# Single-residue edits to a nanobody designed against an alpha/beta fold hydrolase

The target is an alpha/beta fold hydrolase from *Spartinivicinus*. Its modelled binding site lies toward the C-terminus and comprises β-strands with neighbouring helices and loops. No experiments underlie this work, and all structures and binding effects are computational predictions.

Target sequence: MDGTGLIYNDFQQSLAHLNIHLTILHYPTNQVLTQPELLNQLDSALQQQNRPVWLIGESFGGHLAYQLAQQYPEKVNGLILVASFLTPPFFLLKLTPTLLIQASWLLLQKVGLLRKLAISVLLNKSCSDIIKAKLSNAIKQVDANVIASRFIQIKRLNIKSGQNNCHYLKPTSDLFVSNKAIHQLSQLFNKSICYPIKGTHFLLQTNPEKCAEVVYKIIREEYTCQEDGDVFTGE

Starting binder, a 112-residue nanobody (VHH): EVQLVESGGGLVQAGGSLRLSCVASGITLGNYQMAWYRQPPGNERDWVATINNKYTAYADSVKGRFTVSRDNAKNTLYLQMNSLEPEDTATYYCWDFEGDIWGQGTLVTVSS

A model of the two together, with the target as the first chain:
Amino acid sequence: MDGTGLIYNDFQQSLAHLNIHLTILHYPTNQVLTQPELLNQLDSALQQQNRPVWLIGESFGGHLAYQLAQQYPEKVNGLILVASFLTPPFFLLKLTPTLLIQASWLLLQKVGLLRKLAISVLLNKSCSDIIKAKLSNAIKQVDANVIASRFIQIKRLNIKSGQNNCHYLKPTSDLFVSNKAIHQLSQLFNKSICYPIKGTHFLLQTNPEKCAEVVYKIIREEYTCQEDGDVFTGE
Amino acid sequence: EVQLVESGGGLVQAGGSLRLSCVASGITLGNYQMAWYRQPPGNERDWVATINNKYTAYADSVKGRFTVSRDNAKNTLYLQMNSLEPEDTATYYCWDFEGDIWGQGTLVTVSS
């Protein structure tokens, strides 16, 4: 969401211990980019890969990862979504004026007590003060105009269908993404396997080790899917 | 009120079989995802199997030995467990994605 990637160090280290290399992609915090412009920057990074990769999309980044997988199916082995959404994450978000979000963001940037309070709600007690400080800096670095643009893009999400398989890491304590939004997302894929993991919306920061273990099982062992619903009625 | 109730657990010798049931009430099992998880003693819950109307999926440790199925008329999810090993000893939970609801669990003990 912030585009800096600094808050992923614990997750990256957990994957490295499992012999999985994570490449973190960054995008500008001070430049308003349209959805096609954001995709174009990510496209270049994907095209430089010599072999197919797994894409991990967190939160807002999930729809970008989804669209890359759709555009380049032969470059993408699979899609792992973390606390993500492909439609607006709950209905009331559509009703919220963009100016209120922009003003709230500016307030968070200027008032350190409000920022501290927000971070304590978004993370949990087990997150280190280093992660909290990195998130605080990320909030201060992202322009309110960039947040407003991303908010507008979230309000307009209308992904209709997908062809790929999806693996979804679902936080148990997510304040932003409703079960309804995750349900709608799951219906867009041929196969969608959901993995509940203890943590908040910032799941890669609040439970990086379990996320890495699940990612490892997805990538290295590849769960087998069979088209069989041993269903006796209603089908 | 939505509830999931597991049954069918117990003590079994290695090589044996058990069939677990998970009866749903307050919701209608449809074309939606349900899953079995297990929690070995002293460990965290781990994924076992998933089913919806299009596919089933299994963890590698149980593939070929366990079969997940469901009966929508009875609102019941099943897990057929064959060739049981002591490592399969755990409390088994069913999980419904749509309701985000867990059952109470049923204990399976596999003796050597």

Numbering is sequential along each chain and follows no antibody scheme. In the starting model, binder Q33, Y37 and Y55 hydrogen-bond to the backbone of the target strand containing S192 and C194. Binder W47, W95 and W102 rest against the same strand, while binder D46 and D100 form salt bridges with target K217 and K170, respectively. Each variant is made from and compared with the working design, the best design up to that point.

## 1. Y32W

Introduced into the binder, Y32W improves predicted affinity. In CDR1, both tyrosine and tryptophan lie against H183 on a target helix, although the binder shifts position with the edit. The larger indole may cover the histidine more fully. W32 enters the working design.

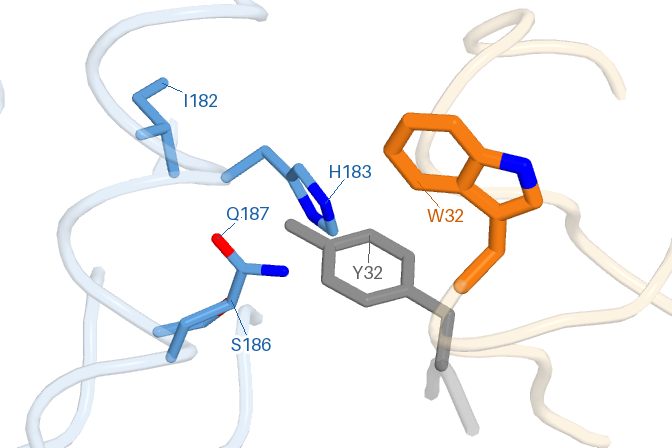
Y32W is shown with target I182, H183, S186 and Q187, with the old side chain in gray, the new one in orange and target residues in blue. In every panel, a dashed line is a polar contact in that particular model; the text counts only contacts that most of the models share.

## 2. W32S

Of the working design and the W32S variant, the better predicted binder is the working design. Serine removes the ring that rests on target H183, and the complex can no longer be modelled reliably. A small polar side chain probably cannot replace that surface, and W32 stays.

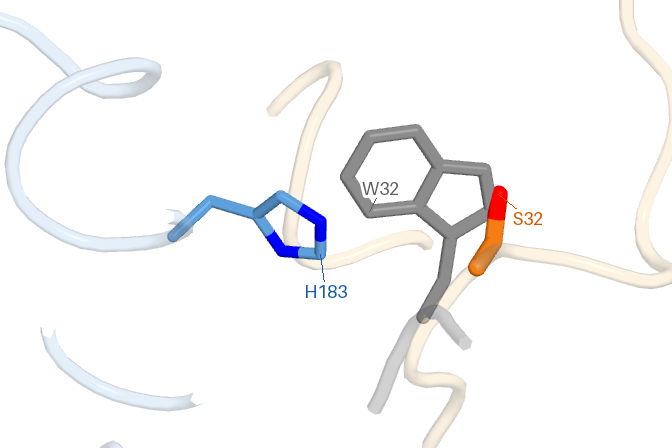
W32S is shown with target H183.

## 3. N31D

Judged against the working design, N31D confers essentially no change in computed binding. Binder N31 in CDR1 only grazes target H183 and Q187, and aspartate makes no persistent contact. The position seems too peripheral for the added charge to matter, and the edit is not adopted.

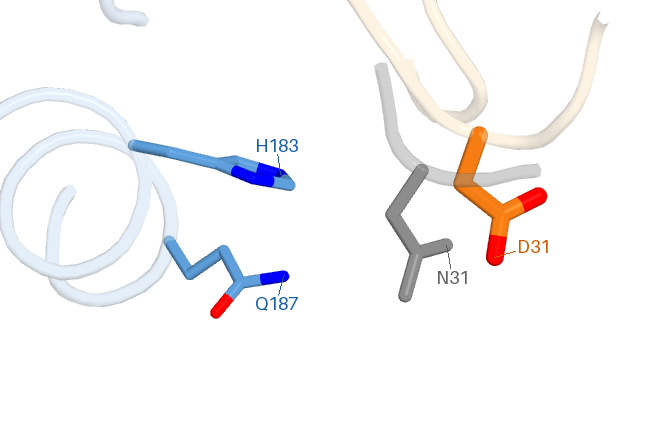
N31D is shown with target H183 and Q187.

## 4. T56N

The modelled effect of T56N on binding is roughly neutral. The CDR2 threonine brushes G229 and V231 in the target's C-terminal tail, whereas asparagine has no stable partner. A salt bridge appears between binder D60 and target R220 without evident net benefit. T56 is retained.

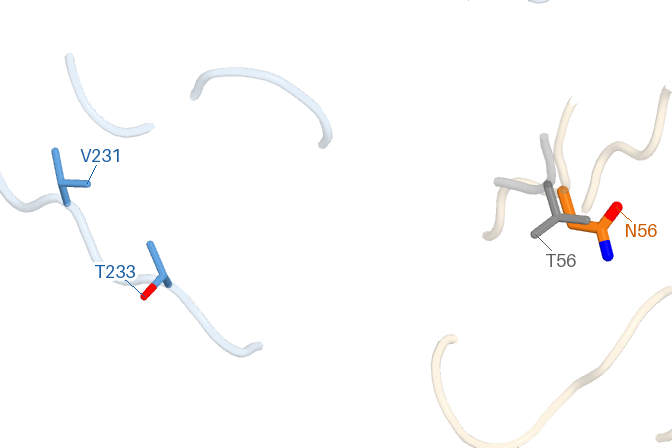
T56N is shown with target V231 and T233.

## 5. W95I

In silico, W95I should lower affinity for the target. Binder W95 in CDR3 covers target C194 and P196, and with isoleucine the binder's placement becomes uncertain. This nonpolar patch appears to need the reach or flat face of the indole as well as its hydrophobicity. W95 is kept.

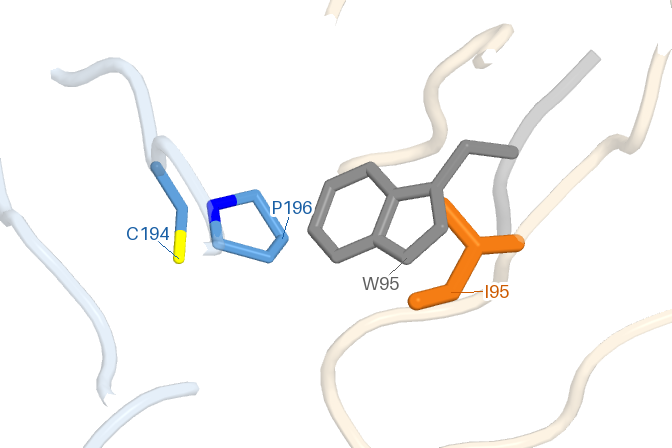
W95I is shown with target C194 and P196.

## 6. N52I

Introduced into CDR2, N52I severely compromises predicted affinity and is discarded. Binder N52 makes only marginal contact with target S192, yet the variant has no dependable binding geometry. That contact does not explain so large a loss; the asparagine may instead support the loop's shape.

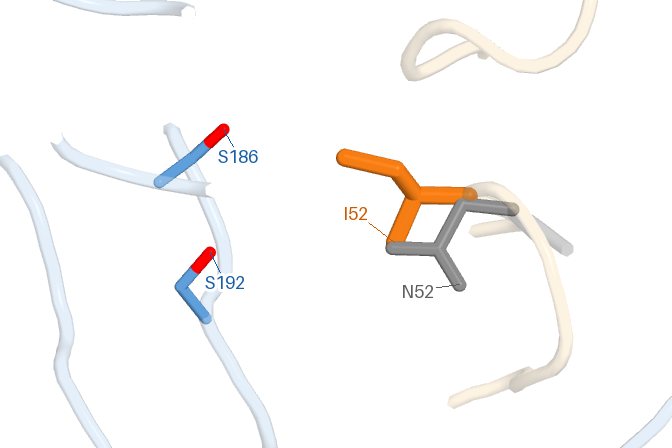
N52I is shown with target S186 and S192.

## 7. A57L

Between the working design and the A57L variant, the working design is expected to bind better and is retained. Binder A57 in CDR2 lightly touches target K191 and I193, while leucine leaves the complex poorly defined. There may be too little room beside the strand for a larger side chain.

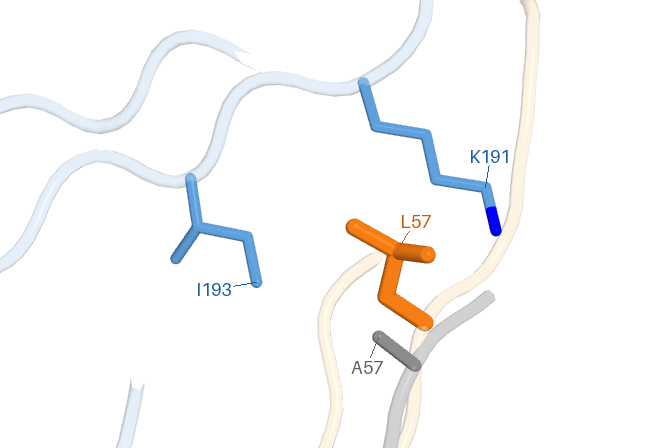
A57L is shown with target K191 and I193.

## 8. F97E

Relative to the working design, F97E confers improved binding in the model. The CDR3 phenylalanine sits against target K170, I182, H183 and C194. Of these, glutamate keeps only H183, to which it also hydrogen-bonds.

The binder repositions as well. Its W32 reaches target N179, and its Q33 and D46 gain hydrogen bonds to the target's S192 backbone and Y223, respectively. Packing of binder Q33 against target C194 and of binder W47 against target E221 is lost, but so is the like-charge approach of binder D60 to E221. The benefit may come from polar pairing with the histidine, from the new placement, or from both. E97 is carried forward.

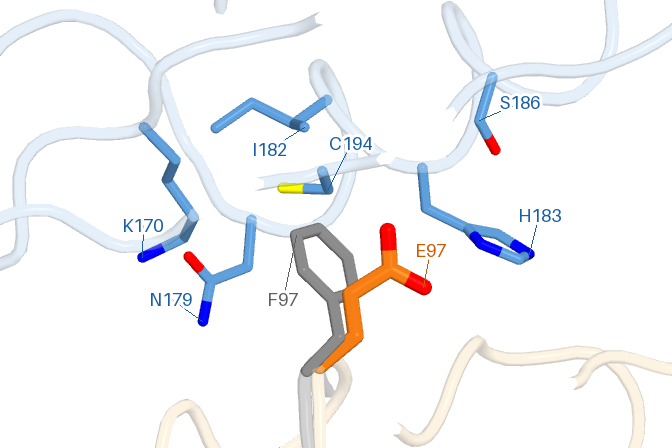
F97E is shown with target K170, N179, I182, H183, S186 and C194.

## 9. W32Y

The predicted effect of the reversion W32Y is detrimental. Binder W32 now spans target N179 and H183, whereas tyrosine reaches only H183. Elsewhere, binder Y55 gains packing against target S192, and the backbone of binder W47 loses its hydrogen bond to target Y223. As in variant 1, the broader ring seems to fit better, and W32 remains.

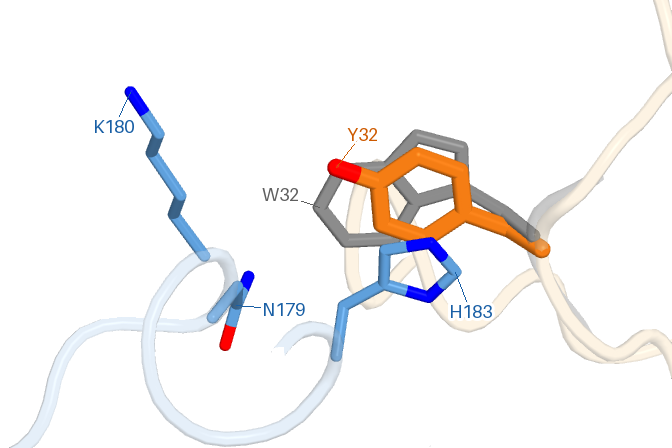
W32Y is shown with target N179, K180 and H183.

## 10. Q33N

In silico, Q33N should sharply lower affinity. Binder Q33 in CDR1 hydrogen-bonds to the target backbone at S192 and C194, but asparagine scarcely reaches S192. The backbones of binder R45 and W47 also lose hydrogen bonds to target K210 and Y223, respectively. With one methylene fewer, the amide apparently falls short of the strand. Q33 is kept.

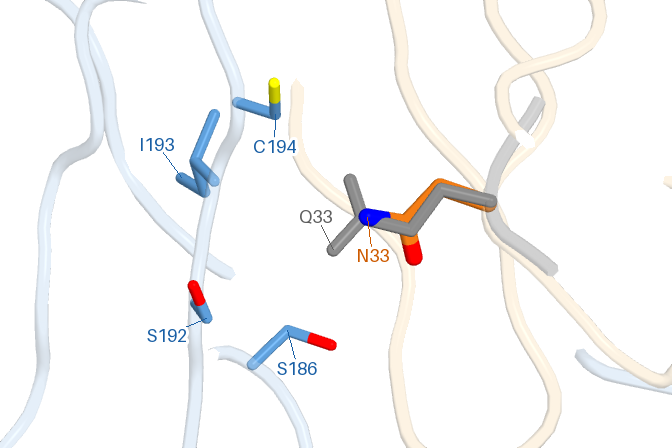
Q33N is shown with target S186, S192, I193 and C194.

## 11. W32E

Placed in the binder, W32E greatly reduces computed affinity and is rejected. Glutamate holds neither of tryptophan's contacts with target N179 and H183, and the binder moves. Its Y37 gains a hydrogen bond to the target C194 backbone and its E98 meets target H183. However, binder Q33, R45 and D46 lose hydrogen bonds to target C194, K210 and Y223, respectively. The indole may therefore help align distant parts of the interface.

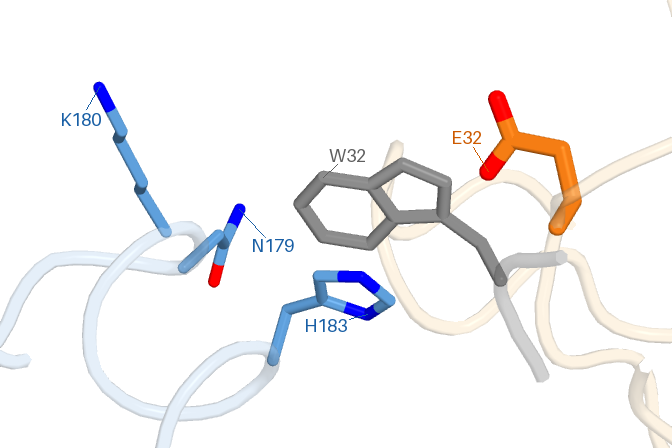
W32E is shown with target N179, K180 and H183.

## 12. W32N

Of the working design and the W32N variant, the former is by far the better predicted binder and is kept. Asparagine also lets go of target N179 and H183, and binder Q33, R45 and W47 lose hydrogen bonds. New contacts from binder W95 to target K170 and from binder E98 to target H183 do not compensate. Because neutral and acidic replacements both fare poorly, lost aromatic surface is a likelier cause than charge.

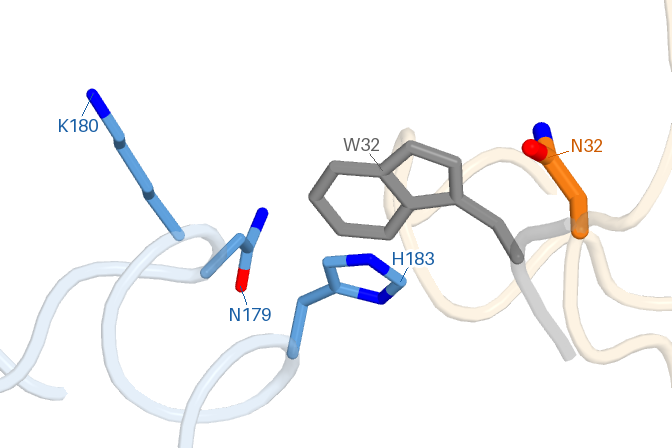
W32N is shown with target N179, K180 and H183.

## 13. D100L

Compared with the working design, D100L confers diminished predicted binding. In CDR3, a salt bridge to target K170 gives way to leucine packing against K170 and N179. The backbone of binder E97 gains a hydrogen bond to target N179, while binder W95 loses its packing with target C194. Nonpolar contact seems a poor substitute for pairing with the lysine's charge, and D100 stays.

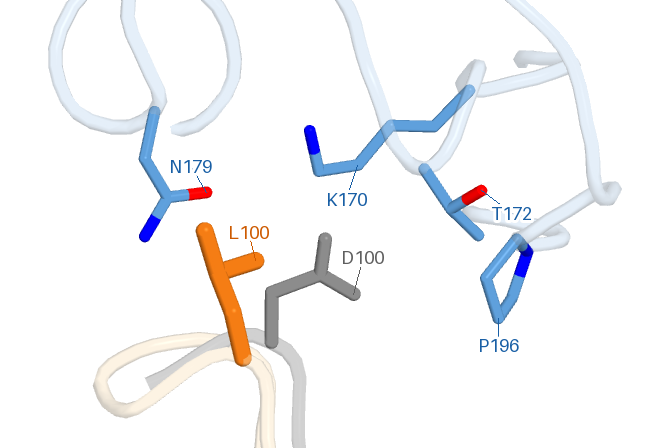
D100L is shown with target K170, T172, N179 and P196.

## 14. Q33L

The computed effect of Q33L is strongly detrimental. Leucine's side chain cannot make glutamine's hydrogen bonds to the backbone of target S192 and C194, and no trustworthy complex emerges. Together with Q33N, this suggests that both the amide and its reach matter. Q33 is retained.

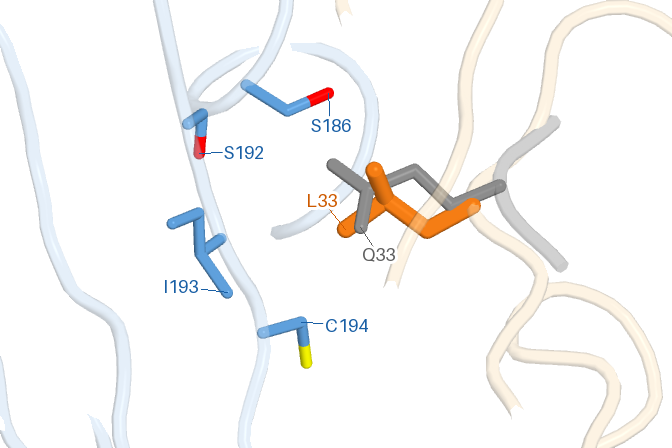
Q33L is shown with target S186, S192, I193 and C194.

## 15. K54E

In silico, K54E should raise affinity for the target. The CDR2 lysine hydrogen-bonds to the backbone of target Q187, whereas glutamate has no lasting contact. The backbone of binder T56 gains a hydrogen bond to target K191, and binder K63 loses its bond to target T224. These exchanges do not clearly explain the gain, although a more negative loop might sit more easily near target K191. E54 joins the working design.

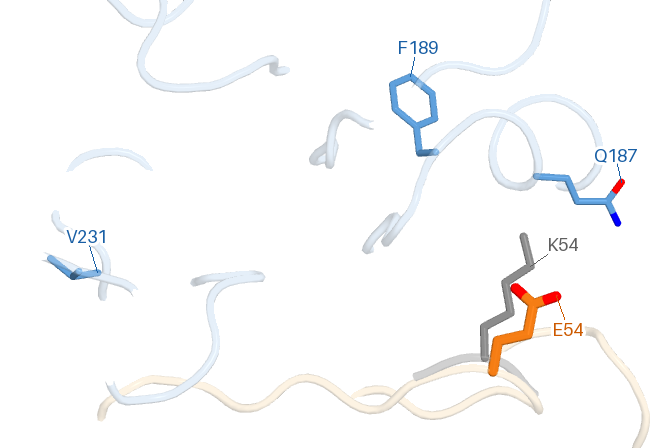
K54E is shown with target Q187, F189 and V231.

## 16. N53I

Introduced into the binder, N53I gives a much weaker predicted affinity and is not adopted. Binder N53 in CDR2 has no consistent target contact, yet the variant cannot be placed with confidence. Contacts leave this unexplained. As with N52I, a β-branched hydrophobic residue may distort the loop.

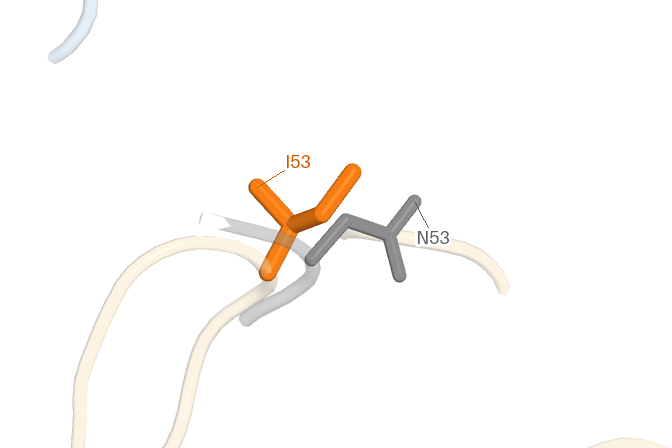
N53I is shown with no target residue near enough to be drawn.

## Final design and what the target favors

The best design overall carries Y32W, K54E and F97E. It is predicted to bind far better than the starting nanobody, and its interface is modelled with confidence.

Final sequence: EVQLVESGGGLVQAGGSLRLSCVASGITLGNWQMAWYRQPPGNERDWVATINNEYTAYADSVKGRFTVSRDNAKNTLYLQMNSLEPEDTATYYCWDEEGDIWGQGTLVTVSS

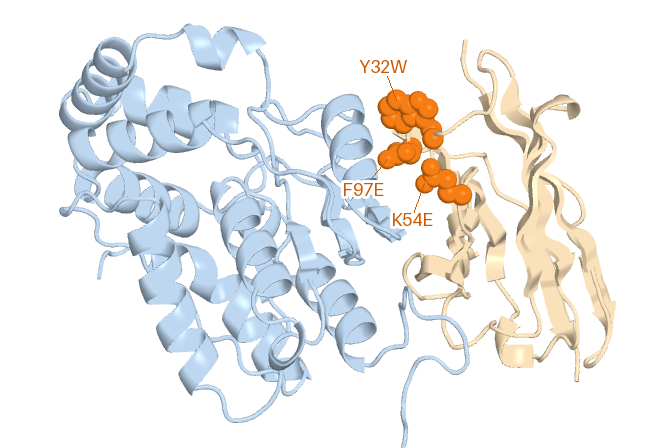
The final complex is shown with the target in pale blue, the binder in pale orange and binder side chains W32, E54 and E97 as orange spheres.

Along the target strand from S192 to P196, the predictions favor glutamine at binder position 33 for backbone hydrogen bonding and tryptophan at 95 to cover target C194 and P196. At the helix bearing target N179 and H183, they favor a broad aromatic at binder position 32, with tryptophan the best tested, and a hydrogen-bonding glutamate over phenylalanine at 97. Aspartate is preferred at binder position 100, opposite target K170, and glutamate over lysine at 54. In the framework, binder W47 lies against target I193, Y195 and Y223, binder W102 against target P196, and binder D46 pairs with target K217, though no variant tests these positions.

The predictions disfavor smaller side chains at binder position 32, a shorter or nonpolar one at 33, and aliphatic replacements at 95 and 100. They also argue against added bulk at 57 and against isoleucine at 52 or 53, even though these CDR2 positions have little direct contact with the target when edited.